Side-chain changes in a nanobody against a RelE/ParE family toxin

The target was a bacterial RelE/ParE family toxin of a type II toxin-antitoxin system.

Target sequence: MNYTIEYYSEEVRLEVDQLPMGMRVRYQHLVERMEIYGSNLGEPHTSPFGDGLFELRIKGSDGIARVFYCTLTGKRIVMLHSFIKKTQKTPSAERKKAETRMKEVKHGW

Starting nanobody sequence: QLQLVESGGGLVQAGGSMRLSCAASRNVSKMLRGWHRQAPGKQRELVAKIVGGVPFYADSVKGRFTISRDNTKNTVYLQMNSLKVEDTAVYYCAAYDFRTQEDYWGQGTQVTVSS

All structures and outcomes described here were predicted by computation, and none was tested by experiment.

1. The L32M variant, changed in CDR1 (numbering is sequential along each chain), was predicted to bind the target better than the starting design. Leucine and methionine both packed against the target's His107 and Trp109. Methionine is also nonpolar but is unbranched and more flexible, so it may have fitted the two rings more closely. This candidate became the incumbent, the best design so far.

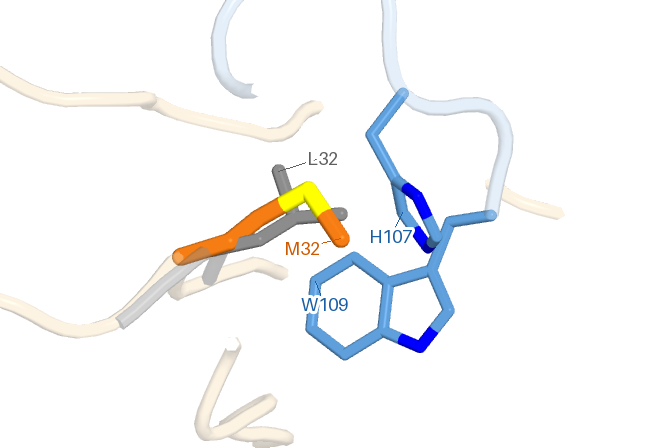
L32M beside target His107 and Trp109, with the old side chain gray, the new one orange and target residues blue. Throughout, dashed lines are the polar contacts of just the one model drawn; some don't hold up in repeat predictions, and the text doesn't count them.

2. Taken together, G52M and F56W in CDR2 and D103W in CDR3 were a large downgrade to predicted binding. In the incumbent, Gly52 grazed target Tyr8, Phe56 lay against target Leu72 and Val105, and Asp103 hydrogen-bonded to target Trp109. The candidate could not be placed reliably on the target. Added bulk or the missing carboxylate could have been responsible, but the changes were not separated.

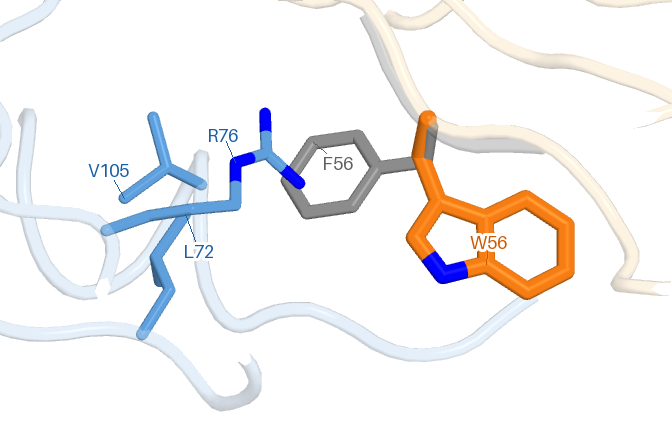
F56W overlaid on the incumbent's pose, near target Leu72, Arg76 and Val105.

3. A candidate with R33S and G34L in CDR1 and V54I in CDR2 was built from the incumbent and modelled as a far weaker binder. Arg33 and Gly34 had only brushed target Trp109, while Val54 rested on target Val78 and Val105. No dependable complex emerged. Leucine may have needed room that glycine did not, although either other change could also have contributed.

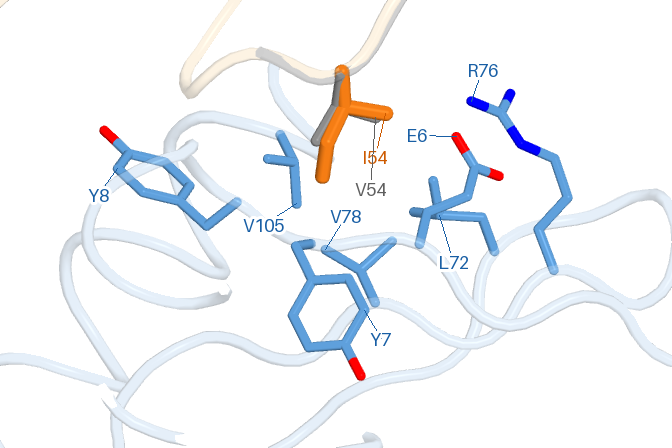
V54I overlaid on the incumbent's pose, with target residues including Tyr8, Val78 and Val105.

4. In a word, the prediction for R33L in CDR1 was better. Both arginine and leucine made only marginal contact with target Trp109, so the contacts did not explain the gain. The candidate became the incumbent, carrying L32M and R33L.

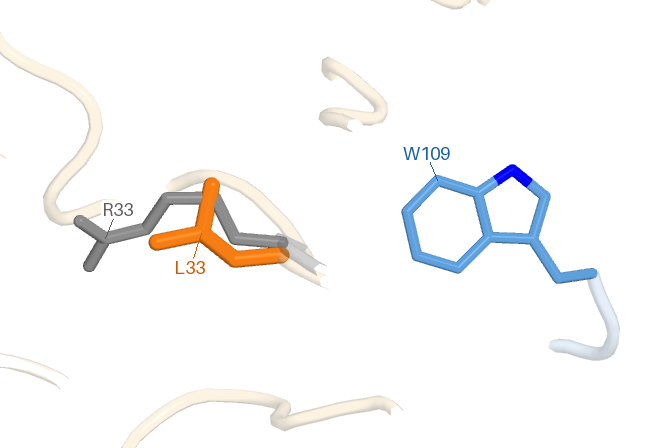
R33L shown with target Trp109.

5. The A94M variant, changed in CDR3, was expected to bind far worse than the incumbent. Ala94 had set its methyl group against target Trp109, and with methionine there was no trustworthy binding arrangement. The space beside the indole ring was probably too small for a longer side chain.

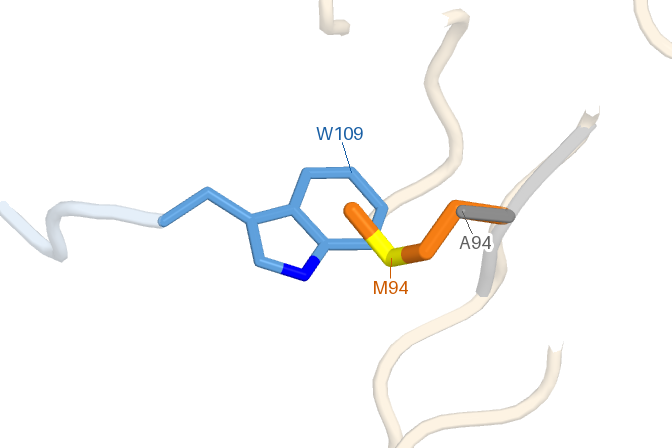
A94M overlaid on the incumbent's pose, beside target Trp109.

6. V51Y in CDR2 amounted to a severe downgrade in computed binding. Val51 had packed against Glu104 and Val105 in a target helix, whereas the candidate's placement was uncertain. A compact side chain plausibly suited this close approach better than a long phenol group.

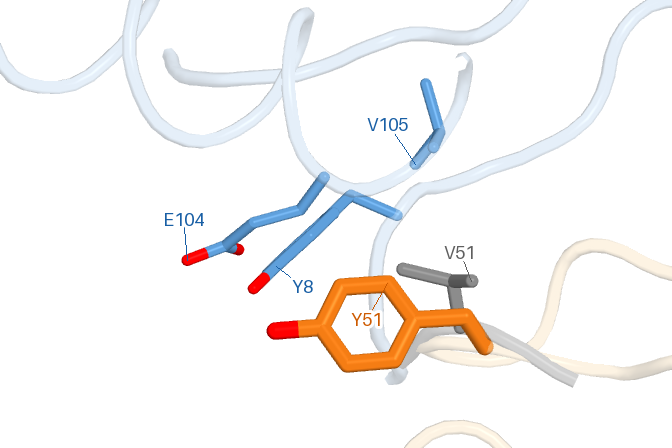
V51Y near target Tyr8, Glu104 and Val105.

7. Made from the incumbent, the M32Y variant was predicted to be much the weaker binder. Met32 had lain against target His107 and Trp109, and tyrosine gave no reliable complex. Since leucine and methionine were both accommodated, the rigid aromatic ring may have been too wide for this site.

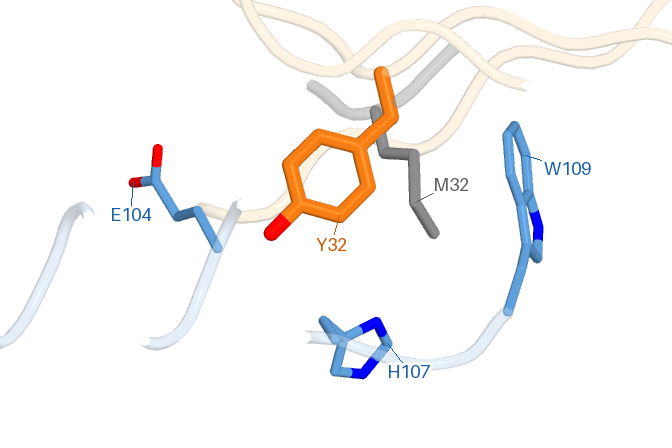
M32Y near target Glu104, His107 and Trp109.

8. The short verdict on L33R, K49R and Y96F, one change in each CDR, was far worse predicted binding. Lys49 had hydrogen-bonded to the backbone of target His107 and leaned on target Trp109, and Tyr96 had packed against both. The candidate had no convincing placement. L33R undid an earlier gain, but designs with Arg33 had still formed a modelled interface. That cast some suspicion on the broader guanidinium group at binder position 49 or the missing hydroxyl at 96.

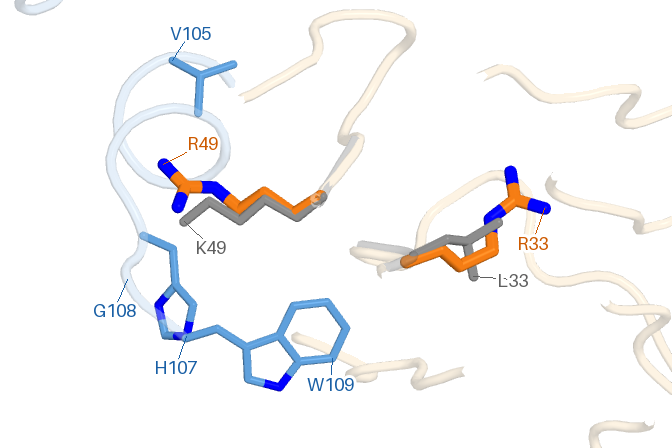
K49R and L33R overlaid on the incumbent's pose, near target Val105, His107, Gly108 and Trp109.

9. The variant with V51R, G53V and D103M was predicted to bind far worse, and its position on the target was unresolved. In the incumbent, Val51 met target Glu104 and Val105, Gly53 in CDR2 made a backbone-to-backbone hydrogen bond with target Tyr8, and Asp103 bonded to target Trp109. Arginine may have crowded the helix, valine may have strained the loop, and methionine is a poor hydrogen-bond partner. No single cause could be assigned.

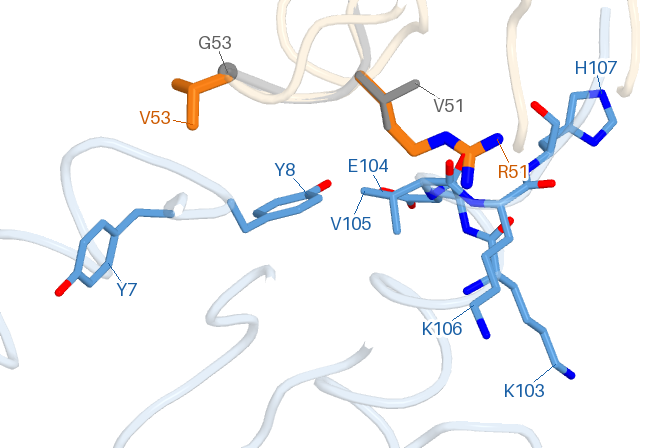
V51R and G53V overlaid on the incumbent's pose, with target residues including Tyr8, Glu104 and Val105.

10. L33K, together with A95L and Y96T in CDR3, was a major downgrade to modelled binding. Leu33 and Ala95 had scarcely reached target Trp109, while Tyr96 packed on target His107 and Trp109. No credible complex was obtained. Threonine probably could not replace the broad aromatic surface, though the other changes might also have disturbed the nanobody itself.

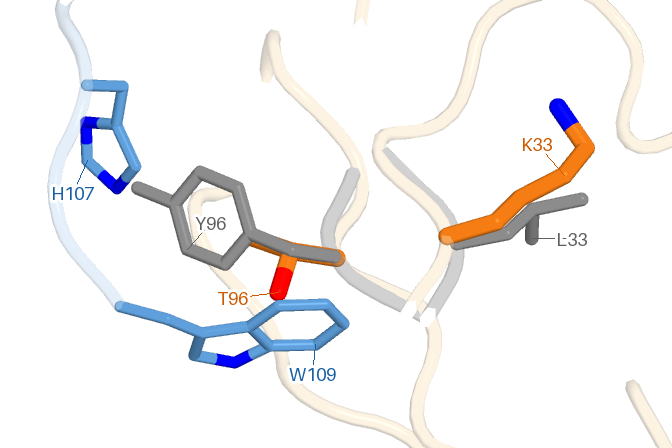
Y96T and L33K overlaid on the incumbent's pose, beside target His107 and Trp109.

11. The M32K variant was derived from the incumbent and computed to be a far weaker binder. Lys32 kept methionine's packing on target Trp109 and traded that on target His107 for hydrogen bonds to His107 and the backbone of target Gly108. Elsewhere, binder Val54 lost contact with target Tyr8. The new hydrogen bonds probably did not repay the cost of drawing a charged group out of water into a site suited to nonpolar packing.

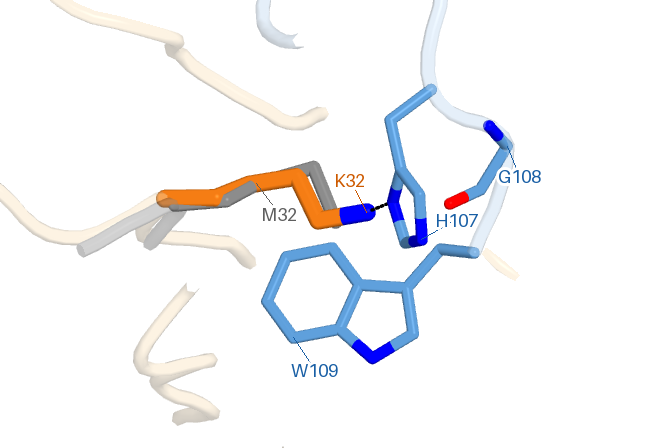
M32K beside target His107, Gly108 and Trp109.

12. Summed up briefly, the prediction for K49Q, G53Y and A95M was far worse. With no secure placement, the fate of the hydrogen bonds from Lys49 to target His107 and from Gly53 to target Tyr8 was unknown. Glutamine may have lacked lysine's reach along target Trp109, or the larger residues replacing binder Gly53 and Ala95 may not have fitted.

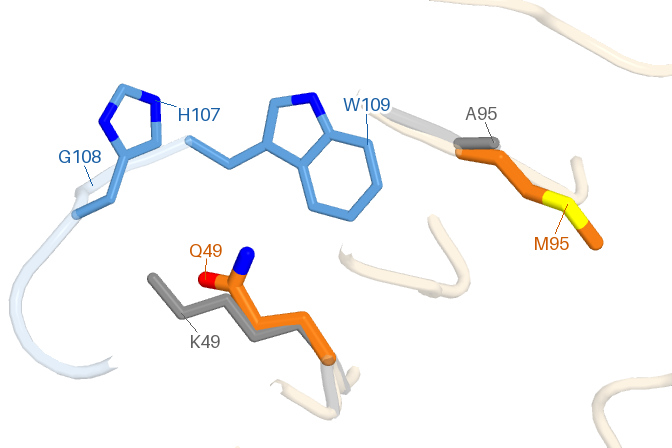
K49Q and A95M overlaid on the incumbent's pose, near target His107, Gly108 and Trp109.

13. The M32E variant was expected to bind the target far worse. Methionine's packing against target His107 and Trp109 gave way to an uncertain arrangement. Both a positive and a negative side chain had now fared badly here, suggesting that the site disfavored charge of either sign.

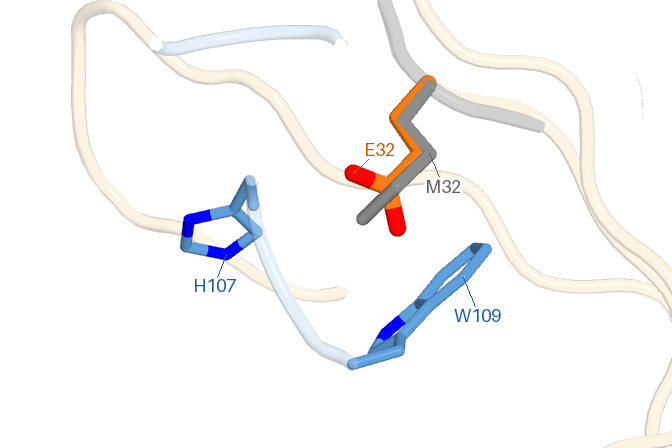
M32E overlaid on the incumbent's pose, beside target His107 and Trp109.

14. A94W counted as a steep downgrade to predicted binding. Alanine had sat directly against target Trp109, and tryptophan yielded no dependable complex. Two indole rings can stack favorably, but as with methionine at this position, there was probably too little room.

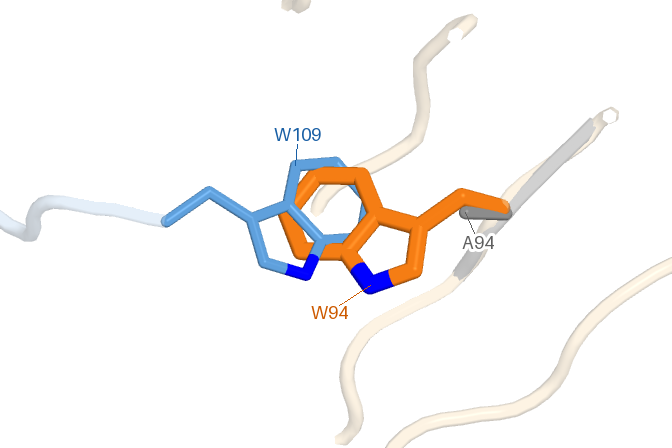
A94W overlaid on the incumbent's pose, next to target Trp109.

15. A candidate with G53L in CDR2 and D97N and Q101K in CDR3 was built from the incumbent and predicted to be the stronger binder. Leu53 kept the backbone hydrogen bond with target Tyr8 and added packing against target Ser9, although binder Val54 lost its contact with Tyr8. Binder positions 97 and 101 had no consistent target contact before or after. The added packing was a plausible source of the gain, but the CDR3 changes made the nanobody more positive and could also have mattered. All three were carried into the new incumbent.

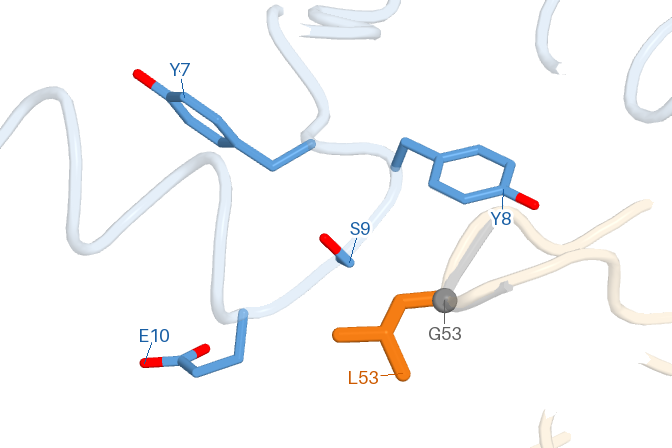
G53L beside target Tyr7, Tyr8, Ser9 and Glu10.

16. For K49L, A94V and Y96L, the computed verdict was far worse. All three original residues had packed on target Trp109, and the candidate could not be positioned with confidence. Leu49 had no amine to bond with the backbone of target His107, Val94 added bulk and Leu96 lacked an aromatic ring. Any of these might have spoiled the fit.

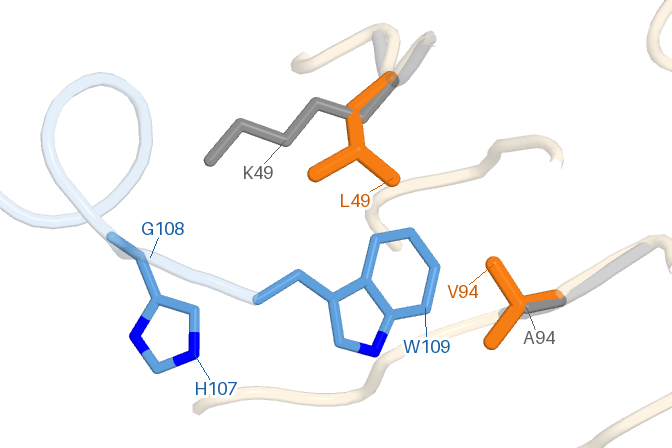
K49L and A94V overlaid on the incumbent's pose, near target His107, Gly108 and Trp109.

17. The variant with V51E, L53Y and A95W was predicted to bind far worse and gave no reliable structure of the complex. Val51 had packed on target Glu104 and Val105, so glutamate there may have met charge repulsion. Tyrosine might have upset the contacts of Leu53 with target Tyr8 and Ser9, and tryptophan might have overfilled the space where Ala95 skimmed target Trp109. These effects could not be told apart.

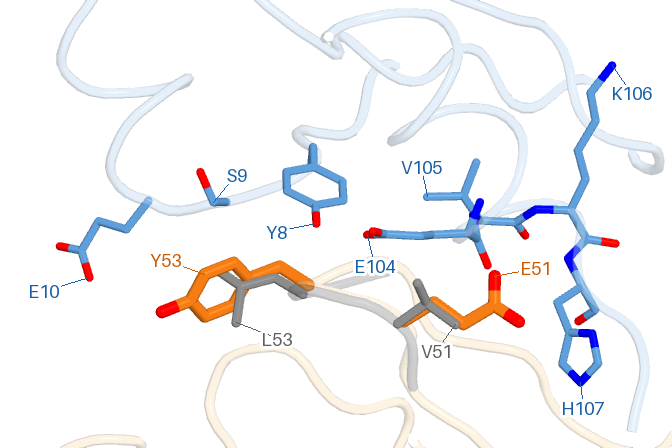
L53Y and V51E with target residues including Tyr8, Ser9, Glu104 and Val105.

The best design overall was candidate 15, carrying L32M, R33L, G53L, D97N and Q101K. It was predicted to bind far better than the start, and its interface was modelled with confidence.

Final nanobody sequence: QLQLVESGGGLVQAGGSMRLSCAASRNVSKMMLGWHRQAPGKQRELVAKIVGLVPFYADSVKGRFTISRDNTKNTVYLQMNSLKVEDTAVYYCAAYNFRTKEDYWGQGTQVTVSS

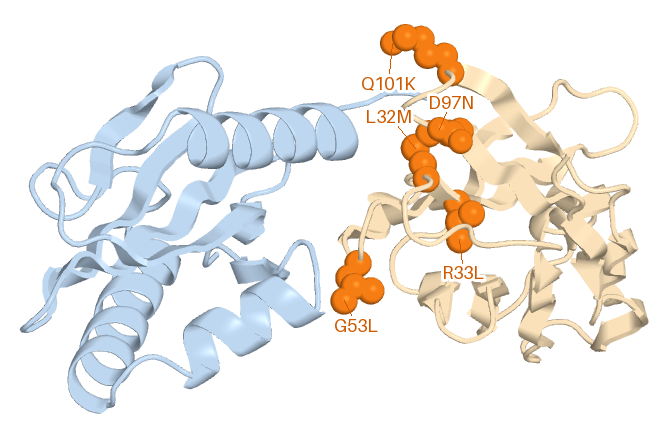
The whole final complex, with the target pale blue, the binder pale orange and side chains that differ from the start as orange spheres.

The predictions favored a binder that surrounded the target's Trp109 and nearby His107. Binder Met32, framework His36, Lys49, Ala94 and Tyr96 packed on the tryptophan, and Asp103 hydrogen-bonded to it. Binder Met32, Tyr96 and Phe98 lay against the histidine, while Lys49 bonded to its backbone. Single changes supported a flexible nonpolar side chain at position 32, a very small one at 94, and leucine over arginine at 33. The case for keeping lysine at 49, tyrosine at 96 and aspartate at 103 was less direct, resting on contacts and combined changes.

Along CDR2, the favored design set compact Val51 against target Glu104 and Val105, and nonpolar Val54 and Phe56 against the patch formed by target Leu72, Val78 and Val105. The backbones of binder Leu53 and Pro55 hydrogen-bonded to target Tyr8 and Arg76, respectively, and the leucine side chain reached target Ser9. The predictions argued most clearly against charge or tyrosine at binder position 32, tyrosine at 51 and bulk at 94.